# Designing a minibinder against alpha-ribazole phosphatase

The target is alpha-ribazole phosphatase from Clostridia.

Target sequence: MTLLYLMRHGETELNTKGVYYGWTDCGLSEKGVKQAQKVALMLKDIKFDTVISSPLKRAKDTAAIVSKFPPEEIVLDGRLKELNFGSWEGRHYQSIQEWDRENWDLWVNNWKEAAPPGGESFMDMYRRVEESVKEILEKYSGQTLLVVTHQGCLRMIMSILLNLDYDGYWHFTFAHGTYSLLEIKHGLCVVQKIN

Starting binder sequence: EEEEERNEPRHKVFIITDDGKRYVALVRYRYNEEEDELEPEAFIMEFVEPEAKKKGFGDNEEVEEFSEEERERLKRKAKEVFRALRERER

Predicted complex (target, then binder):
Amino acid sequence: MTLLYLMRHGETELNTKGVYYGWTDCGLSEKGVKQAQKVALMLKDIKFDTVISSPLKRAKDTAAIVSKFPPEEIVLDGRLKELNFGSWEGRHYQSIQEWDRENWDLWVNNWKEAAPPGGESFMDMYRRVEESVKEILEKYSGQTLLVVTHQGCLRMIMSILLNLDYDGYWHFTFAHGTYSLLEIKHGLCVVQKIN
Amino acid sequence: EEEEERNEPRHKVFIITDDGKRYVALVRYRYNEEEDELEPEAFIMEFVEPEAKKKGFGDNEEVEEFSEEERERLKRKAKEVFRALRERER
């Protein structure tokens, strides 16, 4: 039986600005650090066997705070990064609608296959996340795991593990400062907690 | 015995409506050893429209808080829908 603790990173300053960002490597705000510390207290009696994180600073620092693992013992998996928003990184959607309208309209109307210029499509990211999830479950079978990643990645992980296909992506939201818990037993996923 | 339980539970995710608002329900069966039967377990989440998600992606962190009474009512409604769906699929 595998226990999978899933977390969104703590808040960053970019979260409060309402801009898209994925691969832009910003760190936790003061509030984000406190959110991670809150979860560390919630999980103080849990002994993680392996801690896996997106390599982006906001996720890696959250994982270190919550798990109390030395940073060098945290397994970094680049496939767990958020969507690459390309030229839209750091920009508000209203601004994008003004200077990149054609690509915005294409993306809104074809959300699975279209990509921000220089970025990733939903399907590009889904494929890498699916590969990561399969490998994690195979390699760390029977362990108690902490995985710290991003909103879009968590939505994909849930869709994959619950067999909800692509539309399942829109069924979940993940808050900062809390965690979700899945129990995996012989390929069956049981949701124990969401947020 | 445990293999039967591991092969029984299936999650269903569906939308329920209550008082004009939509919610996401995730429901599964769980074996209750005391009653020697399967019973549903439900989780309730806010429904977020795809278009709203794209505009507020990454920075809209408000999670709707349900009162305990509201949450239990929604769970009961979700379980009733789940049971009805399973009976039609037999």

All structures and binding effects described here are computed predictions rather than laboratory measurements.

## Around binder positions 53 and 54

Trial 1. Does editing the binder with p.Leu26Ala, p.Lys53Arg and p.Lys54Arg improve or worsen binding?

Prediction: It worsens it, so the starting sequence remains the working design. Originally, binder Leu26 on strand 2 rests against target Phe172 and Val191, while the loop lysines meet target Trp170, Trp107, Val108 and Trp111. The variant cannot be placed reliably. Shortening the leucine may remove hydrophobic support, but the arginines could also be responsible.

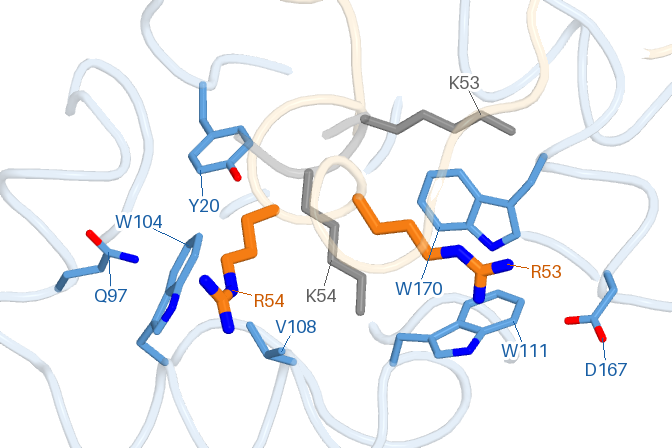
Edits p.Lys54Arg and p.Lys53Arg near target Trp111 and Trp170, with old side chains gray, new ones orange and target residues blue. In every panel, a dashed line is a polar contact in that particular model; the text follows the consensus of the predictions, so the two can differ.

Trial 2. In which direction does p.Lys54Tyr shift affinity?

Prediction: Upward, and this becomes the working design. Binder residue 54 keeps its backbone hydrogen bond to target Tyr20 and its contact with Trp107 and Val108, while exchanging Trp111 for Trp104. An aromatic ring probably suits this tryptophan-rich surface better than a charged lysine.

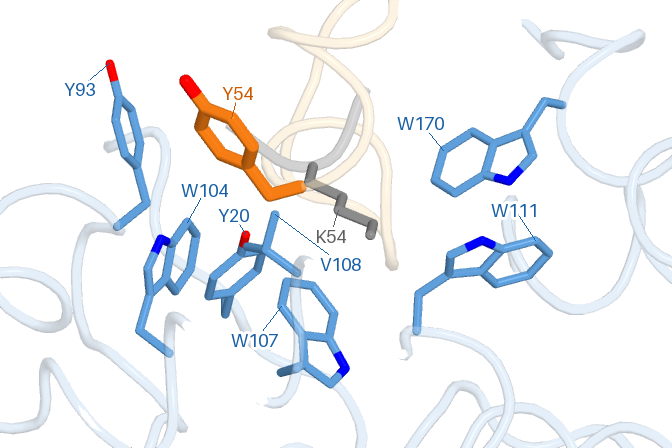
Edit p.Lys54Tyr among target Tyr20, Trp104, Trp107 and Val108.

## The binder's strands and flanking loops

Trial 3. Should a variant with p.Arg10Asp, p.Phe43Gln and p.Glu62Asp bind worse than the working design?

Prediction: Yes, and it is set aside. Binder Phe43, on strand 3, lies along target Val191 through Ile194. Glutamine hydrogen-bonds to the Gln192 backbone but gives up Val191 and Ile194, while both new aspartates only graze the target. Lost hydrophobic contact is a plausible cause, though untested alone.

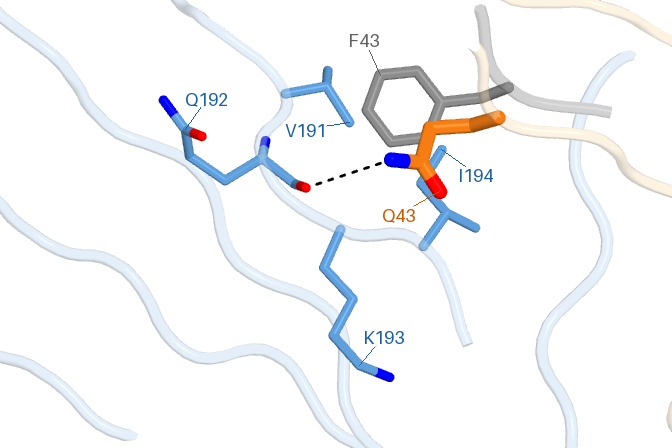
Edit p.Phe43Gln beside target Val191, Gln192, Lys193 and Ile194.

Trial 4. How is binding affected by p.Val24Ser?

Prediction: Positively, and the edit is kept. On binder strand 2, valine simply rests against target His171, whereas serine adds a hydrogen bond to it. Binder Ile15 and Phe47 now reach the histidine too. A small hydroxyl group seems to satisfy this polar ring while leaving room for neighbors.

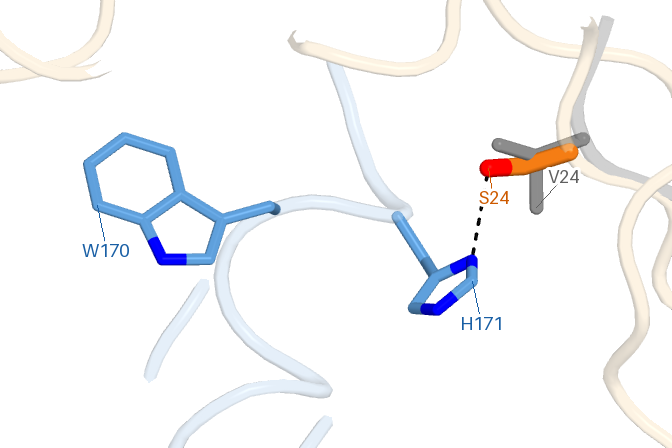
Edit p.Val24Ser beside target Trp170 and His171.

## Along the binder's long loop

Trial 5. After p.Val48Ile, p.Phe57Met and p.Glu61Tyr, does binding go down?

Prediction: No, it goes up, and all three edits are carried forward. Binder Ile48 keeps the backbone hydrogen bond with target Trp170 and also reaches Thr173. Met57 retains most of phenylalanine's aromatic neighbors, including target Phe85, Trp107 and Phe122. Tyr61 trades a salt bridge with target Arg155 for a backbone hydrogen bond to Arg8 and contact with Thr173. Closer packing around the threonine may help, but no edit can be credited separately.

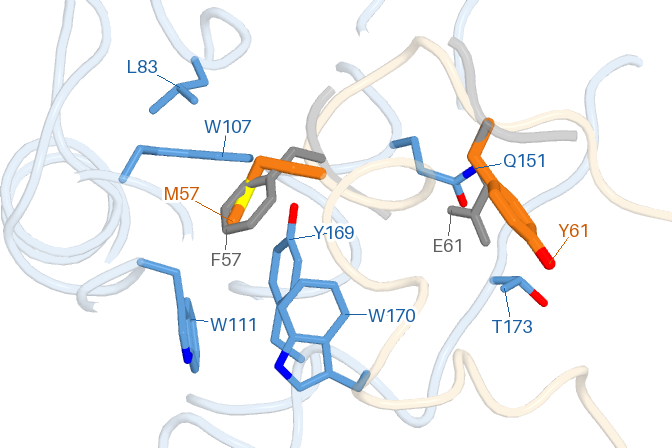
Edits p.Phe57Met and p.Glu61Tyr with target Trp107, Tyr169, Trp170 and Thr173.

Trial 6. Is a variant with p.Phe47Tyr, p.Lys53Met and p.Val63Pro expected to keep, gain or lose binding?

Prediction: It is likely to gain, and it becomes the working design. Binder Lys53 touches only target Trp170, whereas methionine also reaches Trp107, Val108 and Trp111. Tyr47 stays against target Trp170 and His171, and Pro63 against Thr173, Phe174 and Ala175. Flexible, nonpolar methionine looks well suited to the tryptophans, though the other edits may contribute.

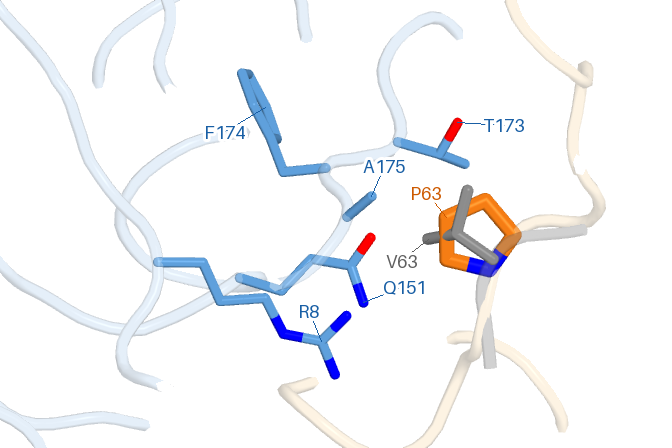
Edit p.Val63Pro beside target Thr173, Phe174 and Ala175.

Trial 7. Do p.Arg28Lys, p.Glu46Asp and p.Met53Ala together improve or worsen binding?

Prediction: Neither; they look neutral and are not adopted. Binder Lys28 preserves arginine's hydrogen bonds to the target's Val191 backbone and Gln192, and residue 46 remains peripheral. Ala53 loses target Trp107 and Val108 but keeps Trp111 and Trp170. Either methionine's reach is dispensable, or new contacts from binder Glu8, Pro9 and His11 compensate.

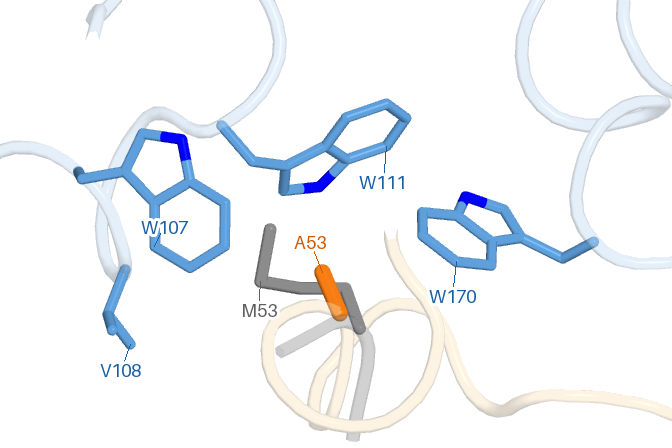
Edit p.Met53Ala among target Trp107, Val108, Trp111 and Trp170.

Trial 8. Which way does p.Glu62Asn move affinity?

Prediction: Downward, so the working design stands. Binder Glu62 now forms a salt bridge with target Arg8 and a hydrogen bond with His176. Asparagine hydrogen-bonds to both but is shorter and uncharged, and binder Tyr61 slips off target Thr173. The charge pairing probably matters.

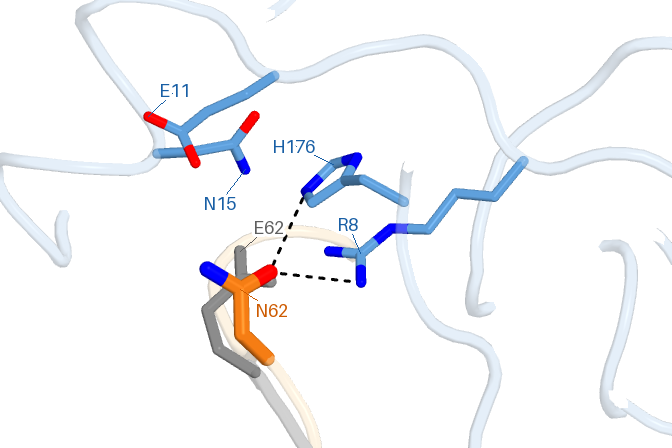
Edit p.Glu62Asn near target Arg8 and His176.

Trial 9. Should a variant with p.Arg10Gln, p.Leu26Gly and p.Tyr54Gly bind worse than the working design?

Prediction: Yes, far worse, and it is dropped. In the working design, binder Arg10 meets target Val190, Leu26 meets Phe172 and Val191, and Tyr54 now meets Tyr93 and Trp104. No dependable arrangement emerges for the variant. The glycines remove large side chains and add flexibility, which could loosen both strand and loop.

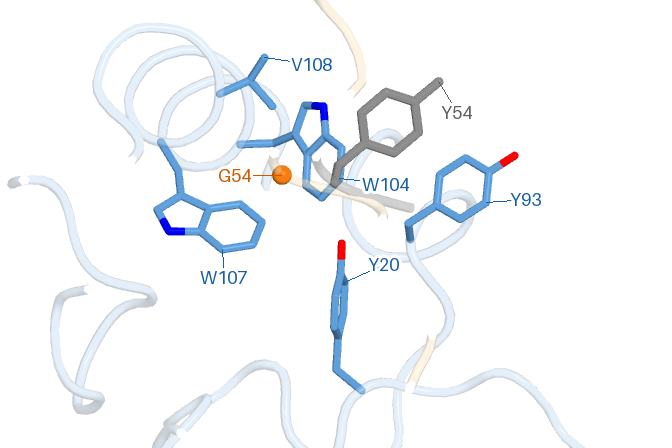
Edit p.Tyr54Gly near target Tyr20, Tyr93 and Trp104.

Trial 10. What does p.Ile48Pro do to binding?

Prediction: It weakens it greatly and is rejected. Binder Ile48 shares a backbone-to-backbone hydrogen bond with target Trp170 and touches Thr173. Proline has no amide hydrogen and restricts the backbone, so it may break that bond or distort the loop. The variant's placement is too uncertain to confirm either.

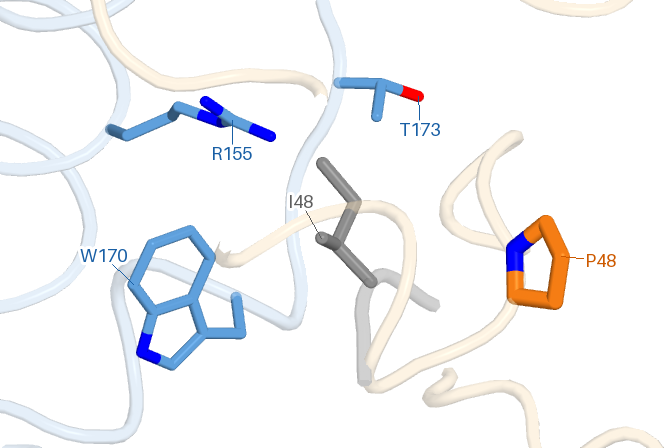
Edit p.Ile48Pro, overlaid on the earlier design's pose, near target Trp170 and Thr173.

Trial 11. After p.Phe43Tyr, p.Glu46Gln and p.Pro63Met, does binding go down?

Prediction: Yes, sharply, and the working design is unchanged. Binder Phe43 and Pro63 ordinarily sit against the target's Val191–Ile194 and Thr173–Ala175 strands, while Glu46 makes only glancing contact. An added hydroxyl or a longer side chain might fit poorly, but without a trustworthy model of the complex the cause stays unresolved.

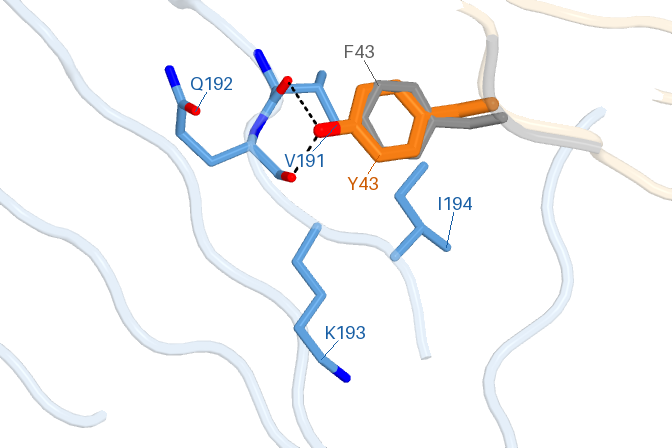
Edit p.Phe43Tyr beside target Val191 through Ile194.

## Across the strand and loop contacts

Trial 12. Is a variant with p.Arg28Tyr, p.Tyr61Ser and p.Glu62Arg expected to keep, gain or lose binding?

Prediction: It is likely to lose binding and is not kept. Binder Tyr28, on strand 2, gains a hydrogen bond to the target's Cys189 backbone but loses the one to Gln192. Ser61 gives up target Thr173. Arg62 pairs with target Glu11 instead of Arg8 and His176. This fits a preference for glutamate at 62, although the other edits cloud the comparison.

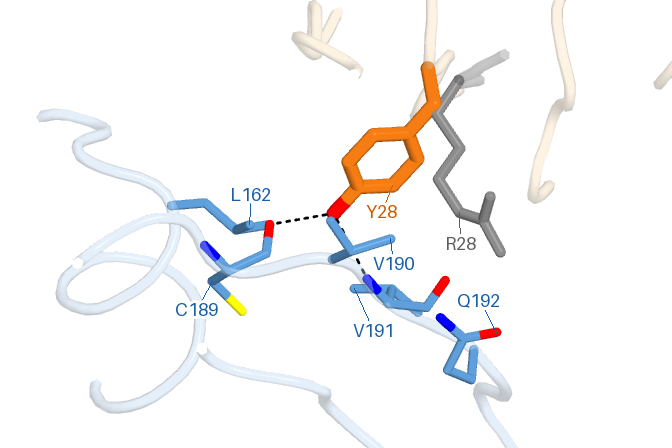
Edit p.Arg28Tyr beside target Cys189, Val190, Val191 and Gln192.

Trial 13. Do p.Val13Glu, p.Ser24Asp and p.Asp59His improve or worsen binding?

Prediction: They worsen it greatly and are discarded. Binder Asp59 forms a salt bridge with target Arg8 and hydrogen bonds with His9, Asn15 and the Gln151 backbone. Histidine abandons this network for target Tyr20, Tyr21 and Phe85. Binder Glu13, on strand 1, loses target Leu164, and Asp24 loses serine's bond to the His171 backbone. The broken polar network is a likely contributor.

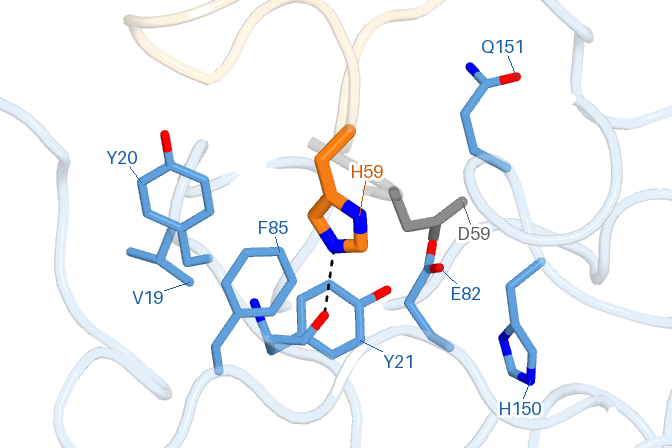
Edit p.Asp59His near target Tyr20, Tyr21, Glu82, Phe85 and Gln151.

Trial 14. In which direction do p.His11Trp, p.Val13Gln and p.Met53Ile shift affinity?

Prediction: Steeply downward, so none is retained. Binder Trp11 adds contact with target Val190 and Val191, and Ile53 keeps methionine's partners. Gln13 hydrogen-bonds to target His171 but loses Leu164, while binder Leu26 loses Phe172. Both polar replacements of Val13 thus forfeit Leu164, though these contacts hardly explain so large a drop.

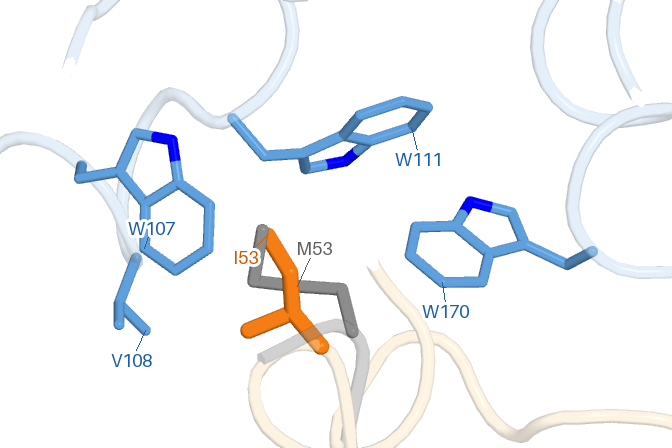
Edit p.Met53Ile among target Trp107, Val108, Trp111 and Trp170.

Trial 15. Should a variant with p.Tyr54Ile, p.Met57Ile and p.Gly58Asn bind worse than the working design?

Prediction: Yes, and it is set aside. Binder Ile54 exchanges target Tyr93 and Trp104 for Trp107. Ile57 gains target Tyr20 but loses Leu83, Trp111, Phe122 and Trp170. Asn58 turns toward target Val19 and Tyr20, losing glycine's backbone bond to Tyr169. Branched isoleucine may reach into this pocket less well than methionine, or replacing glycine may reshape the loop.

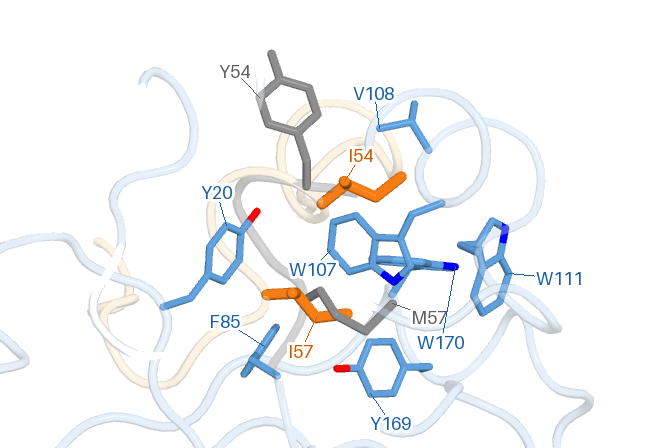
Edits p.Met57Ile and p.Tyr54Ile near target Tyr20, Phe85, Trp107 and Trp111.

## What the target wants from a binder

The best design overall comes from trial 6 and carries p.Val24Ser, p.Phe47Tyr, p.Val48Ile, p.Lys53Met, p.Lys54Tyr, p.Phe57Met, p.Glu61Tyr and p.Val63Pro. Its interface is modelled with confidence, and it is predicted to bind far better than the starting binder.

Final binder sequence: EEEEERNEPRHKVFIITDDGKRYSALVRYRYNEEEDELEPEAFIMEYIEPEAMYKGMGDNYEPEEFSEEERERLKRKAKEVFRALRERER

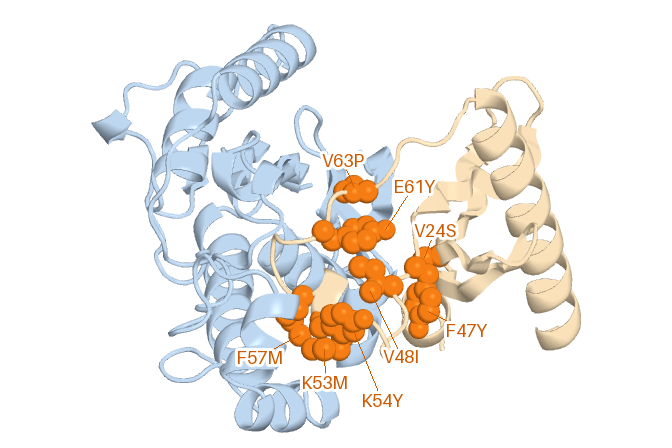
The whole final complex, with the target pale blue, the binder pale orange and side chains that differ from the start as orange spheres.

On the binder's strands, the predictions favor nonpolar Val13, Leu26 and Phe43 against target Leu164, Phe172, Val191 and Ile194, with a small hydrogen-bonding serine at 24 beside target His171. In the long loop, they favor an aromatic residue at 54 and methionine at 57 among the target's aromatic side chains, while 53 appears more tolerant. Binder position 48 should preserve its backbone bond to target Trp170, and acidic residues at 59 and 62 suit target Arg8.

Single edits support Ser24, Tyr54 and Glu62 and argue against proline at 48. More tentatively, combined edits warn against shrinking Leu26, putting polar groups at 13 or 43, or replacing Gly58 or Asp59.